An arginine near the start of a helix is the most distinctive residue of this site on the target, a bacterial two-component transcriptional regulator of the winged helix family. The binder is a nanobody whose CDR3 loop gathers around that arginine. All structures and changes in binding described here come from a prediction model, and none from experiment.

Target sequence: MVDAGDLVIDLGAATVTRAGERVHLTPREWGVLQMLVAHRGRLVTQRQLLQTVWGPAYTEETQYLRVYMGQLRRKLETDPAHPRHLITEAGRGYRFEVPAAGERPSEDR

Starting nanobody: QVQLQESGGGLVQAGGSLRLSCAASGNNFRIFTMGWYRQAPGKERELVAGIIGFGYIIYADSVKGRFTISRDNAKNTVYLQMNSLKPEDTAVYYCAVLAFGRGPDDDGYIYWGQGTQVTVSS

Numbering is sequential along each chain and follows no antibody scheme. At the start, CDR3 meets target Thr26, Pro27 and Arg28, CDR1 lies against the target's Gln34 and its Thr52 to Gly55 stretch, and CDR2 covers target Leu11 and the helix bearing Met35 and His39. Every substitution is made in the template, the best nanobody so far.

The first design combines Phe54→His + Pro104→Leu. In the template, Phe54 of CDR2 rests against target Met35, His39 and Thr52, and Pro104 of CDR3 against target Tyr58 and Tyr64. Predicted binding is essentially unchanged. The complex is not reliably modelled, and the two effects cannot be separated.

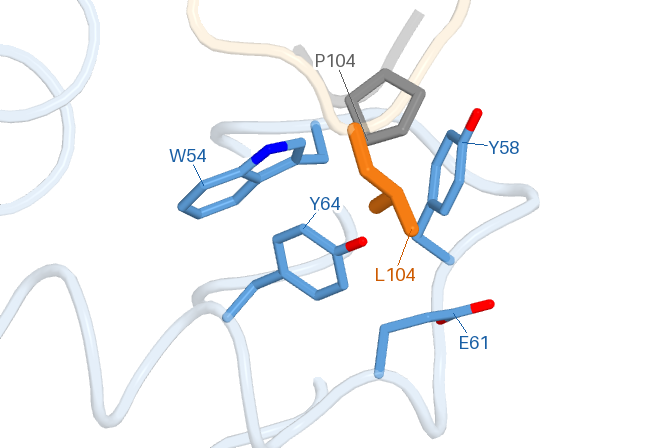
Pro104→Leu near target Tyr58 and Tyr64, with the old side chain gray, the new one orange and target residues blue. Only one of the repeated predictions is pictured each time, with dashes for its possible hydrogen bonds; the discussion ignores those that don't recur across predictions.

Arg30→Ser shortens a CDR1 residue that hydrogen-bonds to the backbone of target Thr52 and Val53 and lies along Val53 to Gly55, close to the like-charged Arg28. The predicted effect is negative. The new geometry is uncertain, but losing arginine's reach probably costs more than relieving the repulsion gains.

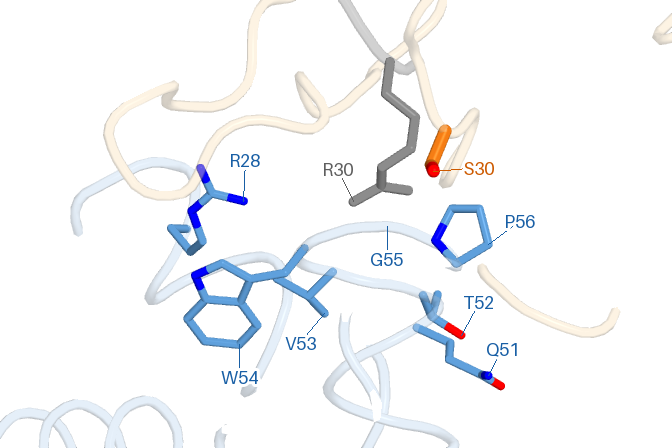
Arg30→Ser beside target Arg28 and Gln51 to Pro56.

Asp106→Glu lengthens a CDR3 residue whose backbone hydrogen-bonds to target Arg28. By the score, the design is level with the template. No dependable structure emerges, though a main-chain contact might well tolerate either acidic side chain.

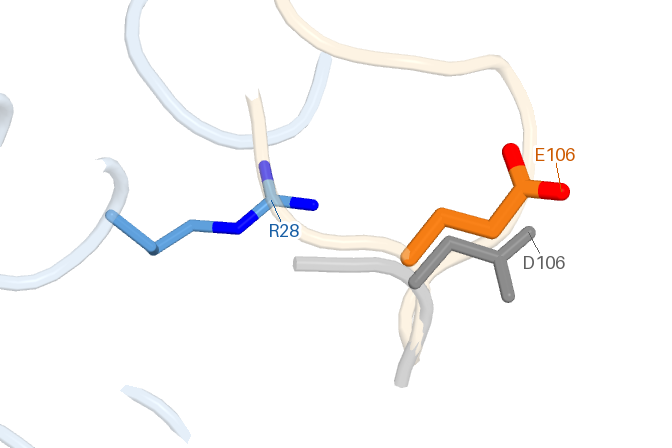
Asp106→Glu with target Arg28.

Phe54→Asp puts a small acid in place of the ring that touches target Met35, His39 and Thr52. Predicted binding is improved, and this design becomes the template. Asp54 keeps the Met35 contact and hydrogen-bonds to target His39 and Gln48, while binder Phe32 gains contact with target Val53. A carboxylate likely suits this patch because it can accept hydrogen bonds that a phenyl ring leaves unmade.

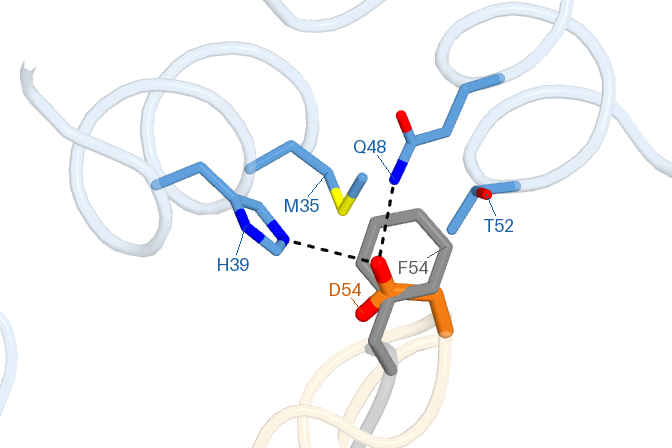
Phe54→Asp among target Met35, His39, Gln48 and Thr52.

Gly108→Tyr adds a ring where CDR3 only grazes target Pro27. Predicted binding is much weaker. The model cannot place this nanobody with confidence; the ring may crowd the target, or the loop may need glycine's backbone freedom.

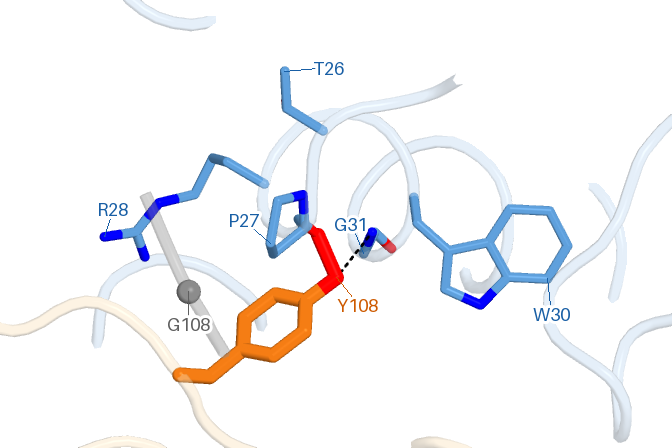
Gly108→Tyr near target Thr26, Pro27, Arg28 and Trp30.

Gly103→Ala adds a methyl group to a CDR3 residue whose main chain hydrogen-bonds to target Arg28. The predicted effect is neutral. Alanine keeps the bond, which suggests that the methyl is accommodated but contributes little.

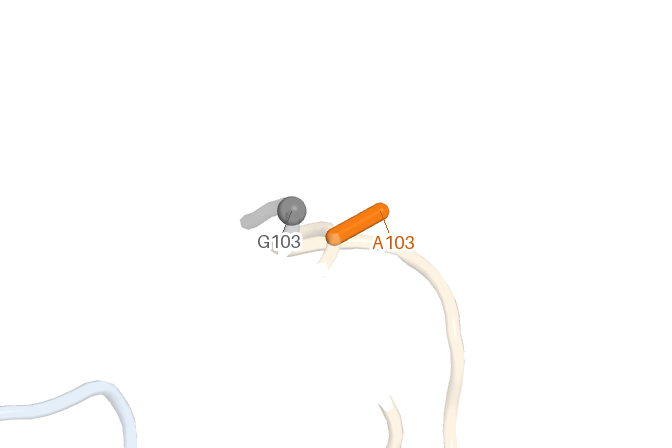
Gly103→Ala, with no target residue near enough to draw.

Phe32→Glu replaces a CDR1 ring nestled against target Gly31, Met35, Thr52 and Val53. The design is inferior by the score. Its contacts are unresolved, but a charge would probably be costly to bury on this largely nonpolar surface.

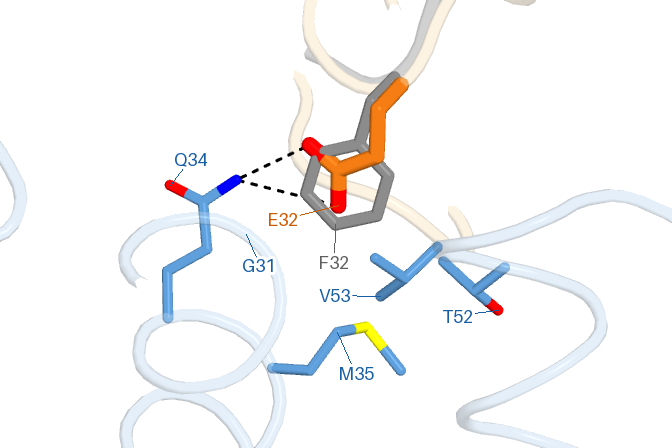
Phe32→Glu facing target Gly31, Met35, Thr52 and Val53.

Arg30→Ser + Asp54→Gly trims two side chains, the first bonded to the backbone of target Thr52 and Val53, the second to target His39 and Gln48. Predicted binding is reduced. Lost hydrogen bonds are a plausible cause, although there is no trustworthy structure and this design cannot apportion the loss.

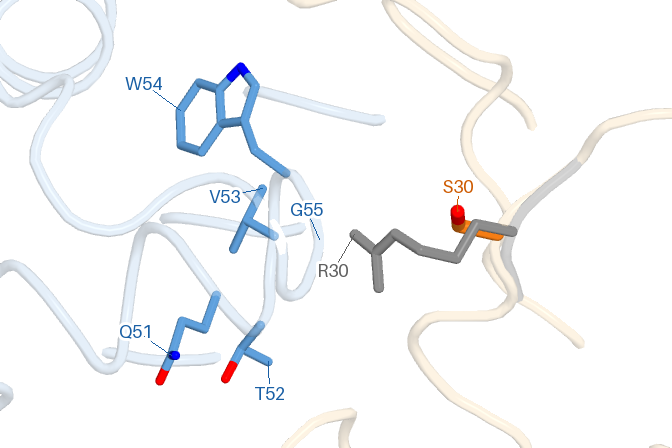
Arg30→Ser, one of the paired substitutions, beside target Gln51 to Gly55.

Phe32→Trp enlarges the ring that meets target Gly31, Met35, Thr52 and Val53. The result is weaker predicted binding. The arrangement is uncertain, but the indole may be too bulky for the space between the two target helices.

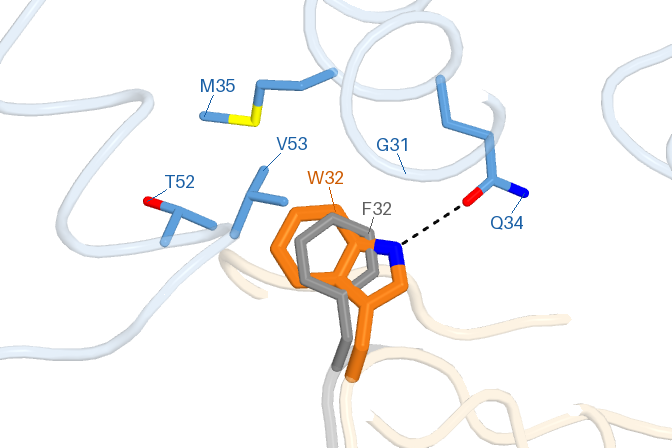
Phe32→Trp facing target Gly31, Gln34, Met35 and Val53.

Ile110→Thr makes a CDR3 residue smaller and more polar at a position with no persistent target contact. The predicted effect is positive, and Thr110 joins Asp54 in the template. Threonine makes no lasting contact either. Elsewhere, the backbone of binder Arg102 gains a hydrogen bond to target Tyr58, and binder Leu98 leaves target Pro27. An indirect effect on the loop is possible, but the contacts do not clearly explain the gain.

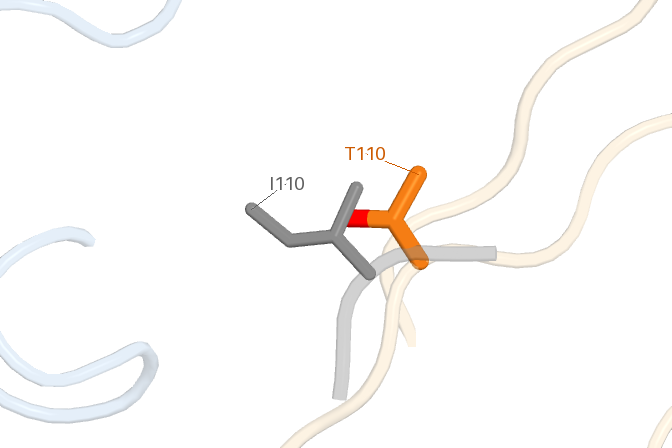
Ile110→Thr, with no target residue within drawing range.

Asp54→Gly removes the side chain that touches target Met35 and bonds to His39 and Gln48. Predicted binding is weaker. Glycine merely brushes target Thr52; binder Ile52 also loses target Leu11, while binder Arg30 gains a bond to the backbone of target Trp54. The advantage of Asp54 therefore seems to lie in its own interactions, beyond simply removing a bulky ring.

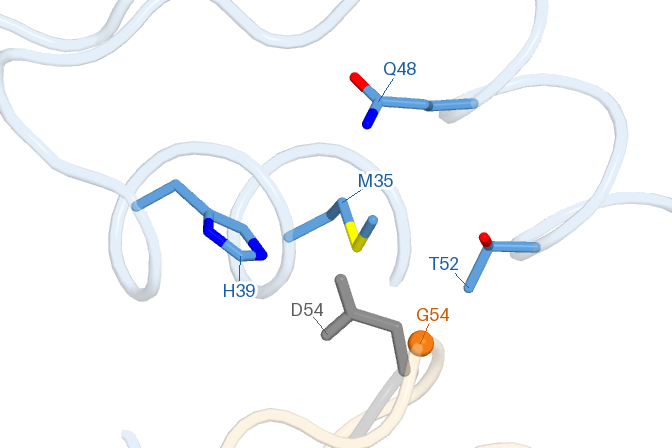
Asp54→Gly among target Met35, His39, Gln48 and Thr52.

Gly108→Val introduces a branched side chain where the binder skims target Pro27. The predicted effect is strongly negative, and no reliable complex is obtained. Since valine shares tyrosine's large penalty, even moderate bulk may be incompatible with the available space or the loop's shape.

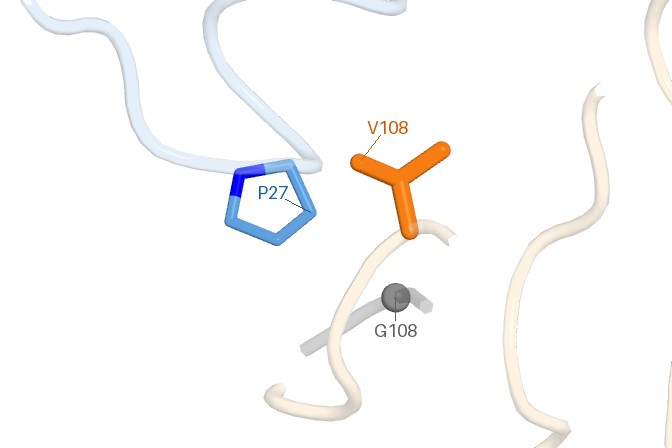
Gly108→Val next to target Pro27.

Arg30→Ser is applied to the current template, where the arginine bonds to the backbone of target Gln51 and Thr52 and leans on Gly55. Predicted binding is reduced. Serine retains only a glancing contact with Gly55, and binder Ile52 loses target Leu11. Serine appears too short to engage this stretch.

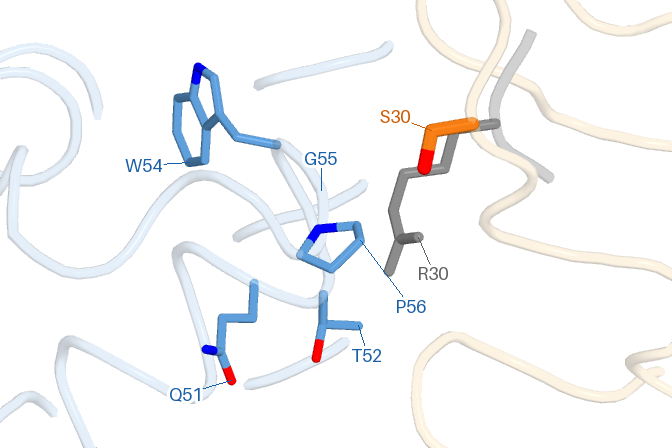
Arg30→Ser near target Gln51, Thr52 and Gly55.

Asp54→Tyr exchanges the acid contacting target Met35, His39 and Gln48 for a phenol. By the score, this design is far inferior. Its placement is unsettled, but a hydroxyl at the end of a large ring probably cannot reproduce the short carboxylate's bonding geometry.

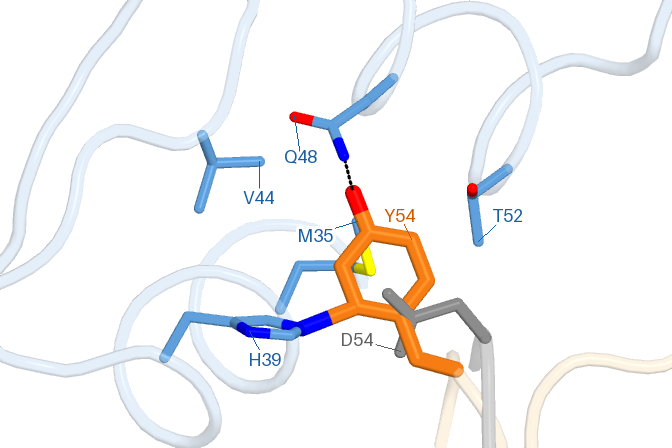
Asp54→Tyr among target Met35, His39, Val44 and Gln48.

Arg30→Tyr + Phe32→Gly alters CDR1 at two points. Arg30 bonds to the backbone of target Gln51 and Thr52 and touches Gly55, while Phe32 contacts target Gly31, Gln34, Met35, Thr52 and Val53. Predicted binding is stronger, and both substitutions enter the template. Tyr30 lies against target Thr52, Gly55 and Pro56, whereas Gly32 has no stable contact. Binder Thr33, Ile52 and Leu98 gain packing against target Gln34, Met35 and Pro27, respectively; Ile52 gives up target Leu11, and binder Pro104 target Tyr58. The tyrosine ring may suit the glycine-proline loop, and removing phenylalanine may let its neighbours settle closer, but neither substitution can be credited alone.

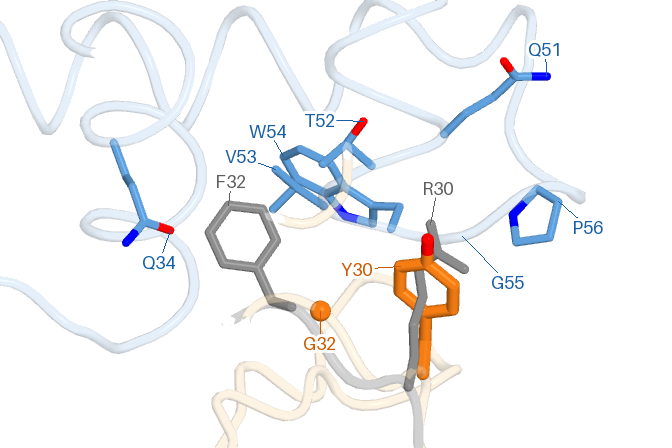
Arg30→Tyr + Phe32→Gly with target Gln34 and Gln51 to Pro56.

Asp54→Phe restores the starting residue where aspartate now touches target Met35 and hydrogen-bonds to His39. The predicted effect is negative. The ring makes only marginal contact with target Gln51 and Thr52, suggesting that aspartate's interactions still matter with the altered CDR1.

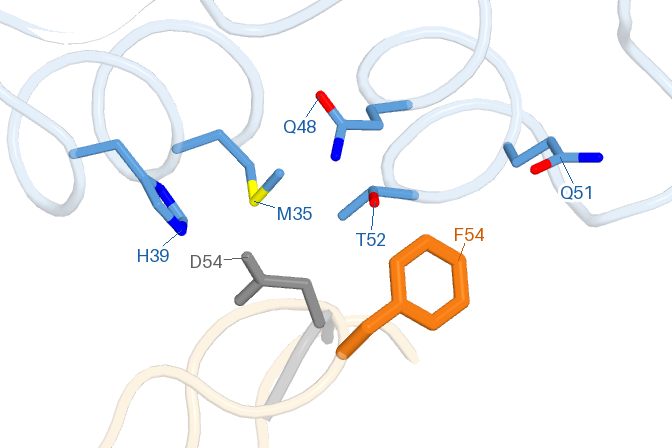
Asp54→Phe near target Met35, His39, Gln51 and Thr52.

Gly53→Asn adds an amide to a CDR2 position that lightly touches target Thr52. Predicted binding is about the same, and the template is retained. Asn53 rests on Thr52 and hydrogen-bonds to its backbone, and binder Tyr30 gains contact with target Trp54. The cost of desolvating the amide may offset these additions.

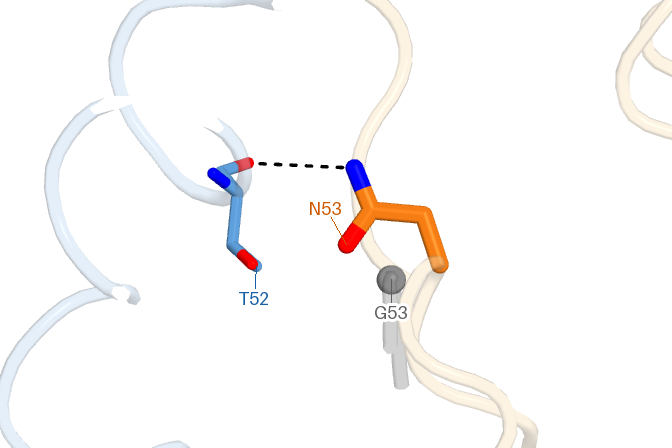
Gly53→Asn beside target Thr52.

The best design overall carries Arg30→Tyr + Phe32→Gly + Phe54→Asp + Ile110→Thr. Its predicted binding is much stronger than that of the starting nanobody, and its interface is modelled with moderate confidence.

Final nanobody: QVQLQESGGGLVQAGGSLRLSCAASGNNFYIGTMGWYRQAPGKERELVAGIIGDGYIIYADSVKGRFTISRDNAKNTVYLQMNSLKPEDTAVYYCAVLAFGRGPDDDGYTYWGQGTQVTVSS

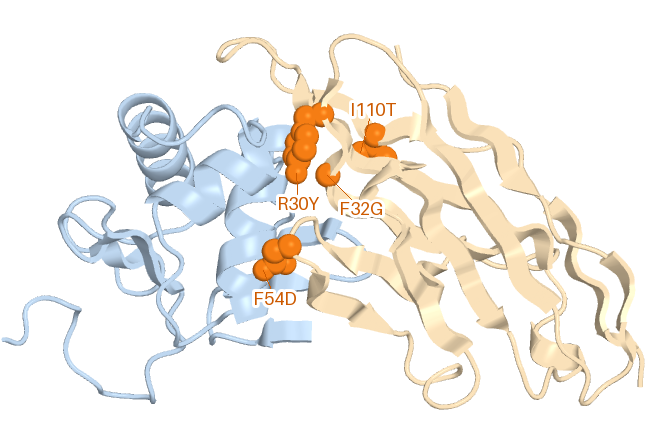
The final complex, with the target pale blue, the binder pale orange and side chains that differ from the start as orange spheres.

The predictions favor a binder whose CDR3 surrounds target Arg28 with backbone hydrogen bonds, here from Gly101, Gly103, Asp106 and Asp107. Binder Asp107 also bonds to target Thr26 and Tyr68, and the nonpolar Leu98 and Phe100 cover target Pro27. Outside CDR3, binder Thr33 bonds to target Gln34 and framework Tyr37 to the backbone of target Gly12. These side-chain roles are read from the model and are untested by substitution.

Among the positions varied, the predictions favor a short acid at binder position 54, facing target His39, over glycine or a phenyl or phenol ring. They also favor tyrosine at 30 paired with glycine at 32, and threonine over isoleucine at 110. Alanine at 103, glutamate at 106 and asparagine at 53 are tolerated without gain. They disfavor serine at 30, glutamate or tryptophan at 32 and, most sharply, tyrosine at 54 or a bulky replacement for Gly108.